Biochemist: The target is an MmcQ/YjbR family DNA-binding protein from Acidobacteriota, possibly a single domain of it, and the binder is a nanobody.

Target sequence: MSLDRTRDFLLSLPRVEETLQWDNLVYWVLDKAVGGKMFAMMEPEPGGPHVAGFAVPADQFEPLLEIEGVRPAPYLARAQWVVVERWDVFTAAEWQHHLRAAHSRVEAKLPPRIQRLMELKQREYRVLVREKRAAAKSAGKK

Starting nanobody: QVQLVESGGGLVQPGRSLRLSCAASGYDDDDMGMAWYRQAPGKQRELVASIIIDFFIKYADSVKGRFTISRDNGKNTVYLQMNSLKPEDTAVYYCNVEEDDYWGQGTQVTVSS

In silico complex, binder last:
């Protein structure tokens, strides 16, 4: 699986937002301004210790850690995340399966009011995000 | 609303250590990215270290092997352990969250004999 193909797959999932933080690609279920939460992350710069990380369902955490090249995230072990050292640890189908499962797990843990935002039409969703981002900026993040 | 309070700076001799802390109030979520920057007089603010989800850690080349970034999710606090300090580490150090453009007062680190 390549970084570009993985990015395309992530962006195909429902209501996924991509952000860039210190050269890391960060993927959210819904925009943070409307209560969205992170479910996956990729390191685009080569040569690092990991290529990606993602949330895992509780029953998959221990099985995934048995795979060579899959490690727990140190502080996020309680939040049930793993990191993957190389792209070739999984096939493309396995990557898509795990990333879809990460998205579904994070969505399922959102408060019901926030979960319902997944049902908005795209136009309505974008208007809401714009309004919430503007409100946060007007509150003067101080 | 976010408030960032840096602490732990001071005047130290070369080769000594300091530990900086940043308390981030207004956050209740452990999936926030955090970082340390520094700004020396007459220079631009530069990234020193960043941490996202405890495993995406980056350091400036000038501090690799000497500085360690870490965080305490239970207290929304990011730390910078600075070992083997050099005069060129002299700067005001600032913490930052999610690459926001908000900056506090920072904490002064001065390394001088």
């Amino acid at each position: 699986m390549s970084l570009d193909r993985t990015r395309d797959f992530l962006l195909s999932l429902p209501r996924v937002e991509e952000t860039l933080q210190w050269d890391n690609l960060v993927y959210w279920v819904l925009d943070k301004a409307v209560g969205g939460k992170m479910f996956a992350m990729m390191e685009p710069e080569p040569g690092g210790p990991h290529v990606a990380g993602f949330a895992v369902p509780a029953d998959q955490f221990e099985p995934l850690l048995e795979i060579e090249g899959v490690r727990p995230a140190p502080y996020l072990a309680r939040a049930q995340w793993v990191v993957v050292e190389r792209w070739d640890v999984f096939t493309a189908a396995e990557w898509q399966h795990h990333l879809r499962a990460a998205h579904s797990r994070v969505e399922a843990k959102l408060p019901p009011r926030i979960q319902r935002l997944m049902e908005l039409k795209q136009r309505e969703y974008r208007v809401l995000v714009r309004e919430k981002r503007a409100a946060a900026k007007s509150a003067g993040k101080k | 609303q976010v408030q960032l309070v840096e602490s732990g700076g001071g005047l130290v001799q070369p080769g000594r250590s300091l530990r900086l802390s940043c308390a981030a109030s207004g956050y209740d979520d452990d999936d926030m990215g955090m970082a340390w920057y520094r700004q020396a007089p007459g220079k631009q603010r530069e990234l020193v270290a960043s941490i996202i989800i405890d495993f995406f850690i980056k350091y400036a080349d000038s501090v690799k092997g000497r500085f360690t970034i870490s965080r305490d999710n239970g207290k929304n606090t990011v730390y910078l352990q600075m070992n083997s300090l050099k005069p060129e580490d002299t700067a005001v150090y600032y913490c930052n969250v999610e690459e926001d453009d908000y900056w506090g007062q920072g904490t002064q680190v001065t390394v001088s004999s």

Where is the site?

Structural biologist: It spans target strands bearing Trp28, Met38, Met41 and Trp81, and loops around Trp22 and Tyr75. Lys32 and Lys37 add positive charge. Structures and outcomes alike are computed predictions, with no lab measurement behind them. Nanobody numbering is sequential, and each design is compared with the best so far, the reference.

Biochemist: What do Phe55Leu and Phe56His do in CDR2?

Structural biologist: The modelled interface deteriorates. Originally, Phe55 rests against target His50, Pro74 and Val83, and Phe56 against target Met41 and its neighbours. The variant cannot be placed reliably, and neither substitution can be singled out.

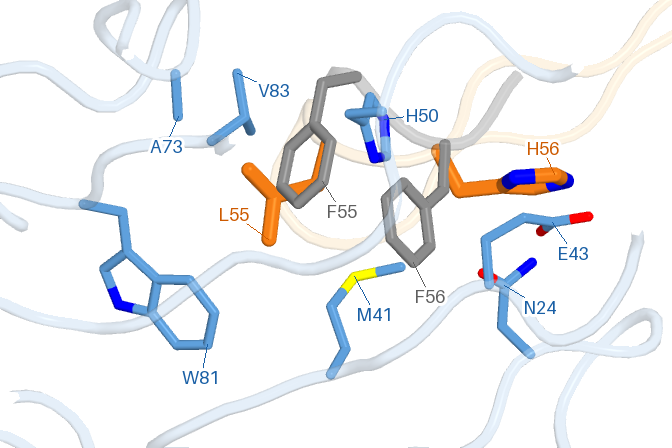
Phe55Leu and Phe56His near target Met41, His50 and Val83, with old side chains gray, new ones orange and target residues blue. The close-ups each come from a single predicted structure, whose polar contacts are dashed; the description keeps to bonds found in a majority of the models.

Biochemist: And Asp54Ser, in the same loop?

Structural biologist: It performs about equally in silico. Aspartate touches target Pro74 and Tyr75 and hydrogen-bonds to the Tyr75 backbone, while serine meets Leu76 instead. That bond seems dispensable.

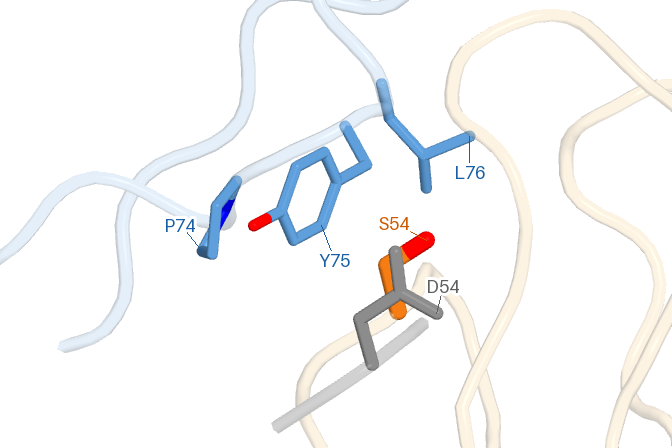
Asp54Ser beside target Pro74, Tyr75 and Leu76.

Biochemist: What if the side chain goes altogether, with Asp54Gly?

Structural biologist: The modelled interface holds steady. Glycine only grazes target Pro74 and Leu76, suggesting that the aspartate contributes little overall.

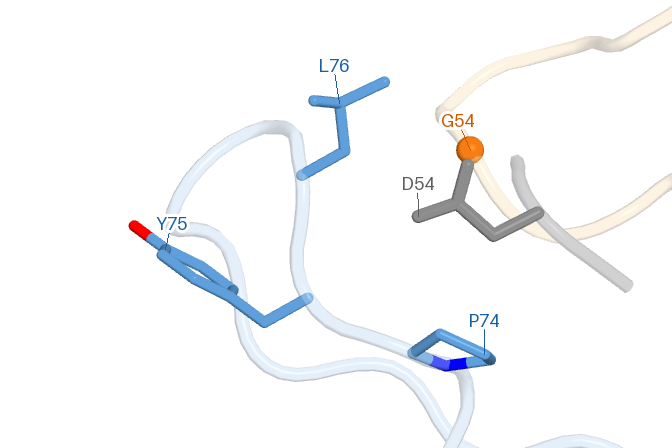
Asp54Gly with target Pro74, Tyr75 and Leu76.

Biochemist: How about Phe55Ser with Glu99Gln in CDR3?

Structural biologist: This design is expected to be a stronger binder and becomes the reference. Ser55 trades the ring's packing for a hydrogen bond from its backbone to target His50. Gln99 keeps the glutamate's packing and hydrogen bond at target Trp22. Less bulk or less negative charge might help, but the two effects cannot be separated.

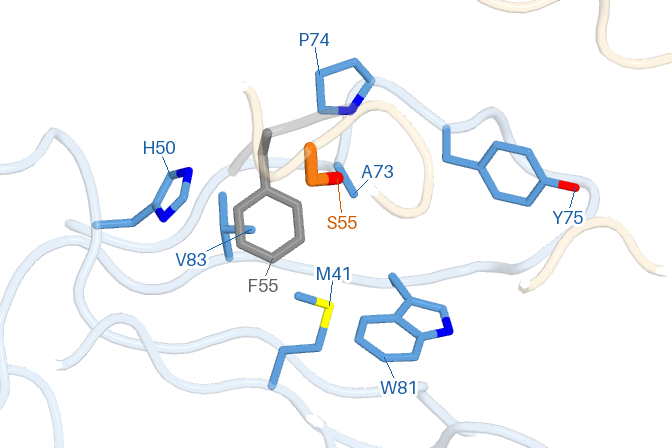
Phe55Ser near target His50, Pro74 and Val83.

Biochemist: On that reference, what does Asp54Val do?

Structural biologist: It underperforms in silico. Contact shifts from target Tyr75 to Pro74, and the binder's Ile53 loses target Met41 and Tyr75. Since serine and glycine were tolerated earlier, valine's branching may constrain the loop.

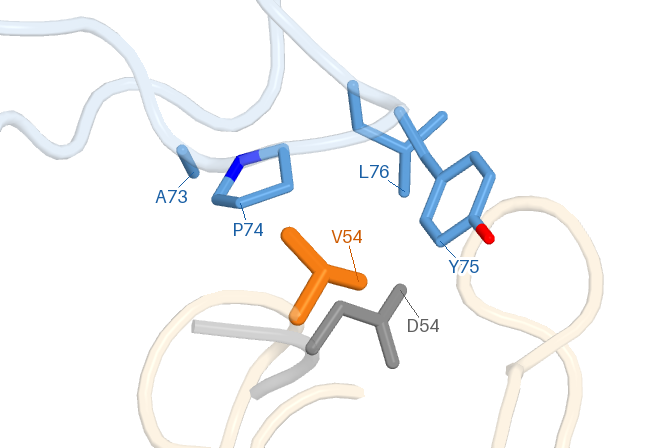
Asp54Val beside target Pro74 and Tyr75.

Biochemist: What does adding a hydroxyl with Phe56Tyr do?

Structural biologist: The modelled interface deteriorates sharply. Tyrosine keeps target Asn24, Met41 and His50 and hydrogen-bonds to the backbone of Met41 and Gly53, but loses Val83. Burying a hydroxyl in this largely nonpolar spot may cost more than the bonds repay.

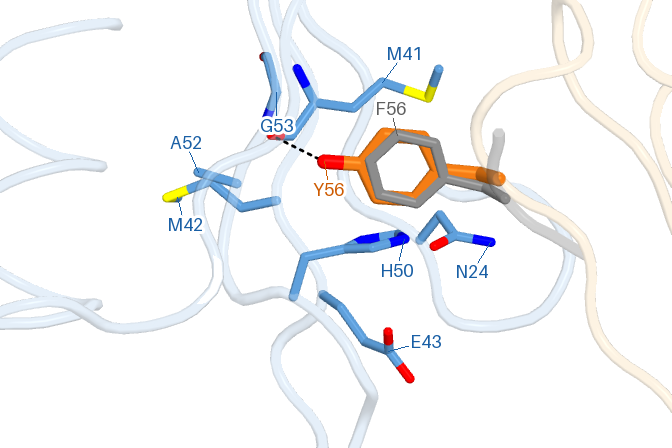
Phe56Tyr among target Asn24, Met41, His50 and Gly53.

Biochemist: And Asp101Ser with Tyr102Ser, at the end of CDR3?

Structural biologist: There is no appreciable change in silico. The original residues only brush target Lys142 and Gly140, and the serines make no lasting contact. The binder's Gln99 also lets go of target Trp22, without evident cost.

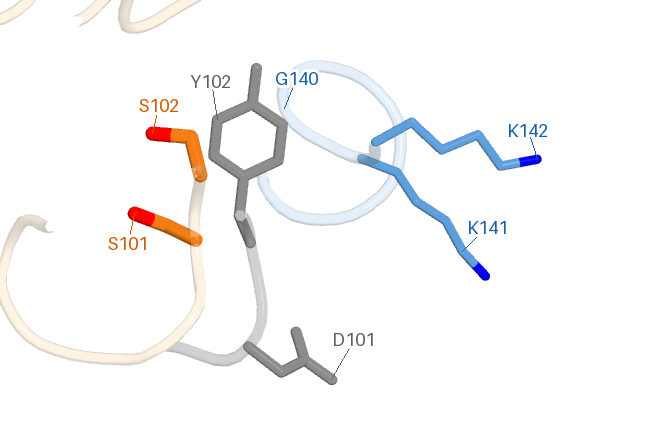
Asp101Ser and Tyr102Ser near target Gly140, Lys141 and Lys142.

Biochemist: What about Asp29Glu, Ile52Tyr, Phe56Tyr and Tyr102Thr, across all three CDRs?

Structural biologist: A much weaker binder is expected, and its position is uncertain. In the reference, Asp29 pairs with target Lys32 and Lys37, while Ile52 nestles against target Trp22, Met38 and Met41. Tyrosine might crowd that space, but Phe56Tyr alone already carries a heavy penalty.

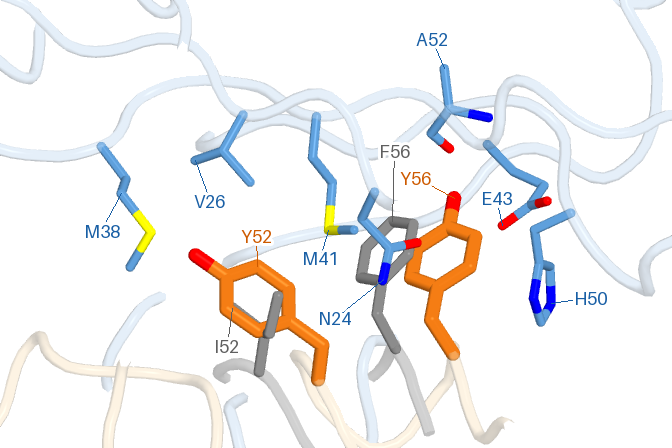
Phe56Tyr and Ile52Tyr near target Asn24, Met38, Met41 and His50.

Biochemist: How do Asp30Glu in CDR1 and Lys58Ile in CDR2 fare?

Structural biologist: They underperform badly in silico, with no dependable binding geometry. In the reference, Asp30 forms a salt bridge with target Arg78, and Lys58 bonds to target Glu43 and the Trp22 backbone. Isoleucine can make neither of lysine's bonds, a plausible cause, though Asp30Glu may contribute.

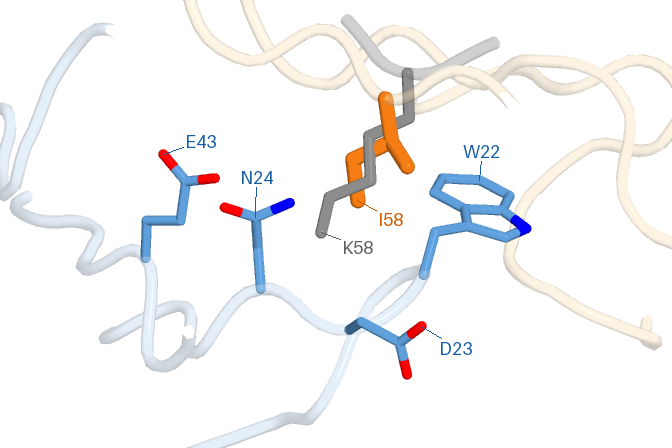
Lys58Ile near target Trp22, Asp23 and Glu43.

Biochemist: What happens with Glu98Trp in CDR3?

Structural biologist: The modelled interface improves, making this the reference. The salt bridge to target Lys32 goes, but tryptophan still lies against Lys32 and Gln21 and now reaches Trp28 and Met38. Covering that nonpolar patch seems worth more than the charge pair. The binder's Lys58 also gains a hydrogen bond to the target's Asp23 backbone.

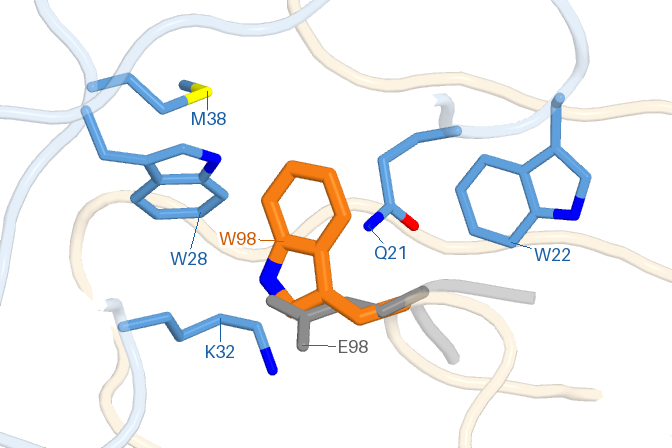
Glu98Trp among target Gln21, Trp28, Lys32 and Met38.

Biochemist: And Gly33Arg in CDR1, with Asp54Asn, Phe56Trp and Lys58Arg?

Structural biologist: That design is expected to bind far more weakly. Trp56 and Arg58 add hydrogen bonds to target Asn24, and Asn54 moves from target Pro74 to Tyr75. However, Arg33 brings positive charge close to target Lys32, while the binder's Ser55 loses target His50 and its Trp98 loses target Met38. Repulsion or crowding could be responsible.

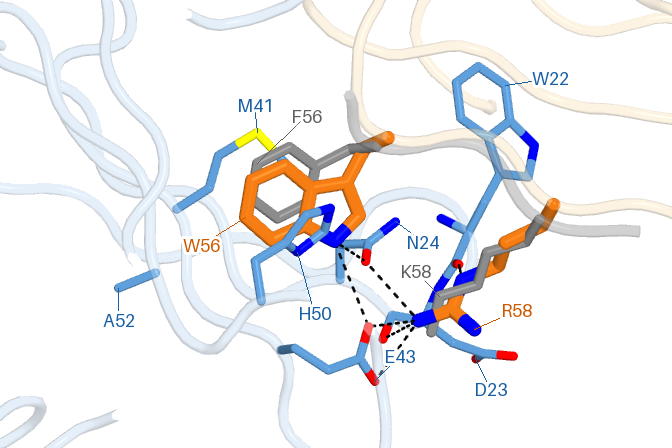
Phe56Trp and Lys58Arg near target Asp23, Asn24, Met41 and Glu43.

Biochemist: What does Asp28Gln do in CDR1?

Structural biologist: Predicted binding stays about level. Aspartate only skims target Lys37 here, and glutamine finds no stable partner, so there seems little to lose.

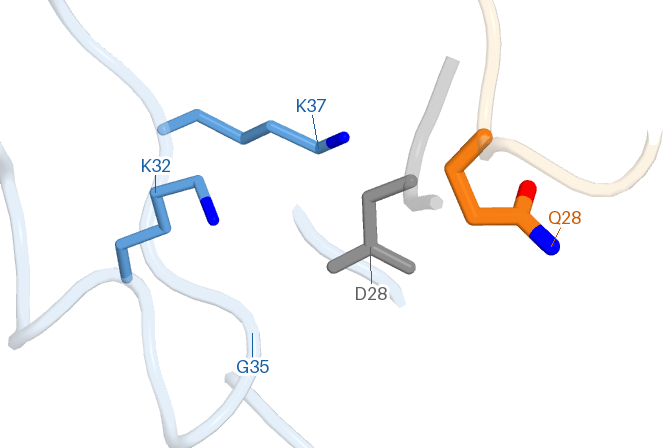
Asp28Gln near target Lys32, Gly35 and Lys37.

Biochemist: And Met34Arg, further along CDR1?

Structural biologist: The modelled interface is essentially as good as before. Either residue makes only glancing contact with target Trp22, which may explain why such different chemistry is tolerated.

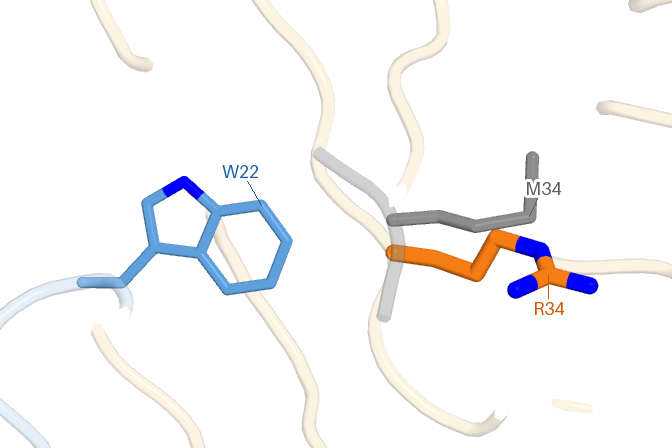
Met34Arg beside target Trp22.

Biochemist: What if Met34Arg and Asp54Gly come with Met32Phe and Ile53Leu?

Structural biologist: The combination outperforms the reference in silico and replaces it. Met32 has no consistent partner, whereas Phe32 fits against target Met38, Leu76, Ala79 and Trp81. Leu53 keeps target Met41 and Trp81, leaves Leu76, and adds Gly53, Ala73 and Val83. Arg34 and Gly54 make little contact and were each neutral in earlier backgrounds. Fuller hydrophobic packing is therefore the likeliest explanation, though neither Phe32 nor Leu53 is tested alone.

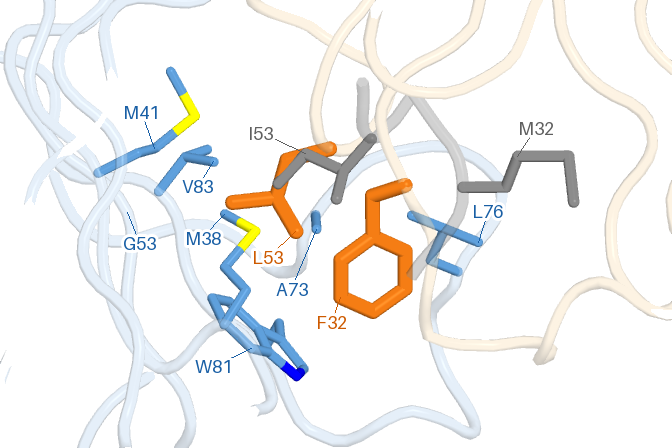
Ile53Leu and Met32Phe against target Met38, Met41, Leu76, Trp81 and Val83.

Biochemist: Returning to CDR3, how does Gln99Met fare?

Structural biologist: It is expected to be a weaker binder. Glutamine rests on target Trp22, whereas methionine moves to Gln21 and Trp28. The binder's Asp28 and Asp30 lose their salt bridges to target Lys37, and its Phe32 loses target Ala79. The nanobody appears to shift into a less favorable position.

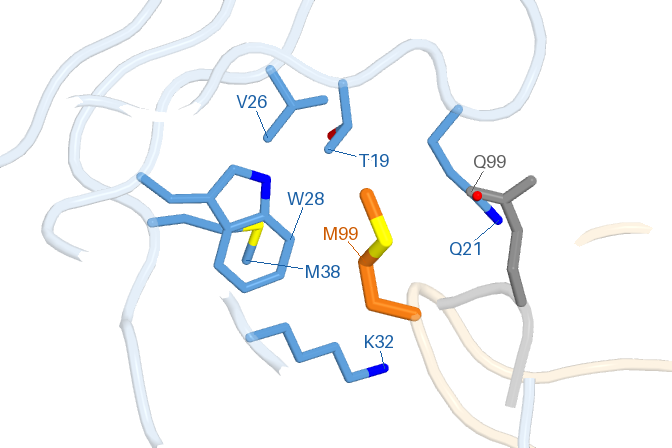
Gln99Met near target Gln21, Trp28 and Lys32, with the old binder laid onto the new pose.

Biochemist: What about Ile51Val, Ile52Leu, Leu53Ala and Trp98Leu?

Structural biologist: The modelled interface deteriorates greatly. Position 51 remains peripheral, but Leu52 loses target Trp22, and Ala53 retains only target Met41. Leu98 touches target Trp22 while giving up Val26, Trp28 and Lys32. The smaller side chains probably leave hydrophobic surface unfilled, though individual costs are unknown.

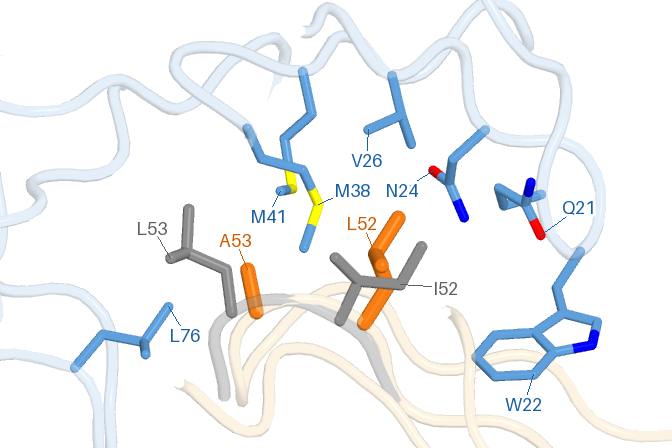
Leu53Ala and Ile52Leu near target Trp22, Asn24, Met38 and Met41.

Biochemist: And Phe32Tyr, Arg34Met, Ser55Leu and Trp98Phe?

Structural biologist: Together they fall far short in silico. Tyr32 loses target Ala79, and Met34 stays marginal. Leu55 adds packing on target His50 and Val83, while neighbouring Leu53 loses target Gly53. Phe98 keeps most of tryptophan's partners. These modest contact changes do not explain so large a drop.

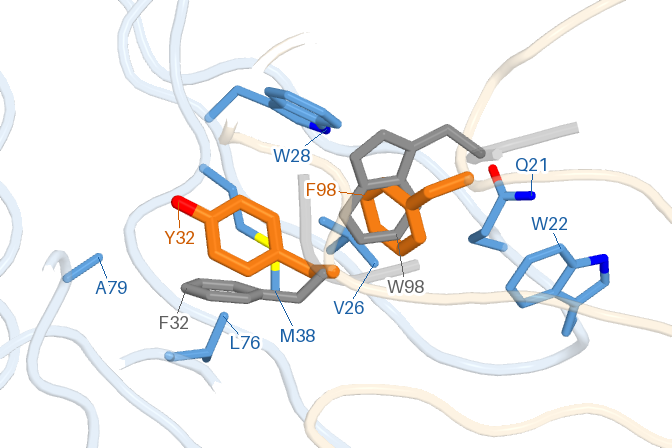
Trp98Phe and Phe32Tyr near target Trp28, Met38, Leu76 and Ala79.

Biochemist: What does Trp98Tyr do by itself?

Structural biologist: A much weaker binder is predicted. Tyrosine keeps target Trp28 and Lys32 but loses Gln21, Val26 and Met38, and the binder's Ser55 slips off target Pro74. A smaller ring with a polar tip seems unable to cover the patch as tryptophan does.

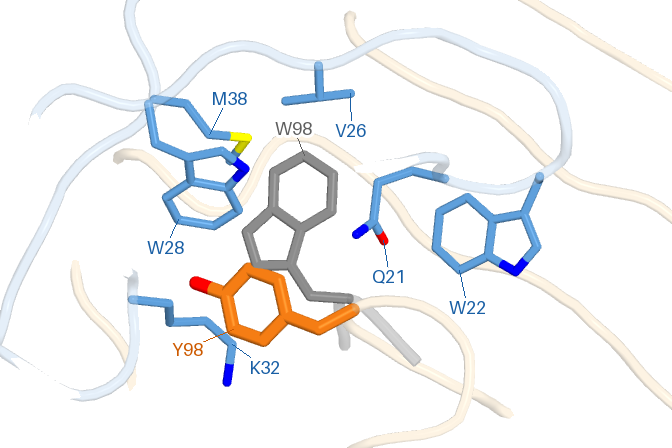
Trp98Tyr among target Gln21, Val26, Trp28, Lys32 and Met38.

Biochemist: Which design comes out best overall?

Structural biologist: The one carrying Met32Phe, Met34Arg, Ile53Leu, Asp54Gly, Phe55Ser, Glu98Trp and Glu99Gln. It far outperforms the start in silico, with a confidently predicted interface.

Final nanobody: QVQLVESGGGLVQPGRSLRLSCAASGYDDDDFGRAWYRQAPGKQRELVASIILGSFIKYADSVKGRFTISRDNGKNTVYLQMNSLKPEDTAVYYCNVWQDDYWGQGTQVTVSS

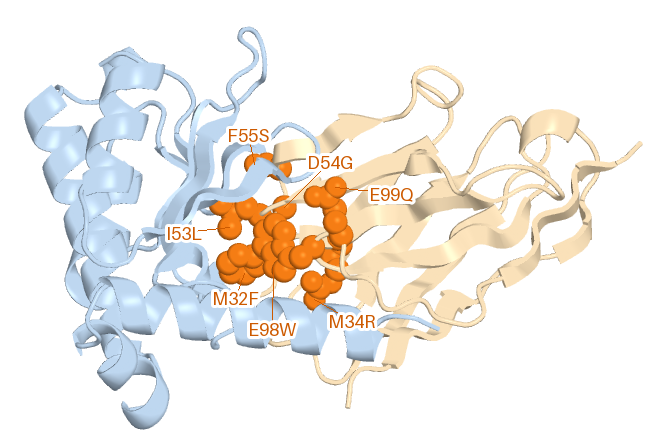
The whole final complex, with the target pale blue, the binder pale orange and side chains that differ from the start as orange spheres.

Biochemist: So what does this target want from a binder?

Structural biologist: The predictions favor a well-filled hydrophobic core. The clearest single-substitution evidence supports Trp98, over target Trp28 and Met38, and Phe56, against target Met41 and Val83. Phe32 and Leu53, both reaching target Trp81, are favored as part of a group. Target Trp22 is cradled by the binder's Ala35, Tyr37, Leu47, Ser50 and Ile52, with Tyr37 supplying a hydrogen bond.

Around that core, the models pair the binder's CDR1 aspartates with target Lys32 and Lys37, and its Lys58 with target Glu43. Ser55 and Gln99 are favored together. Binder positions 28, 34, 101 and 102 tolerated the substitutions tried, and 54 accepts serine or glycine.

The predictions argue against tyrosine at binder positions 56 and 98, valine at 54 and methionine at 99. With less certainty, they also discourage shrinking the core, removing the charge at 58 or placing arginine near target Lys32. Close nonpolar fit appears to matter more here than extra hydrogen bonds.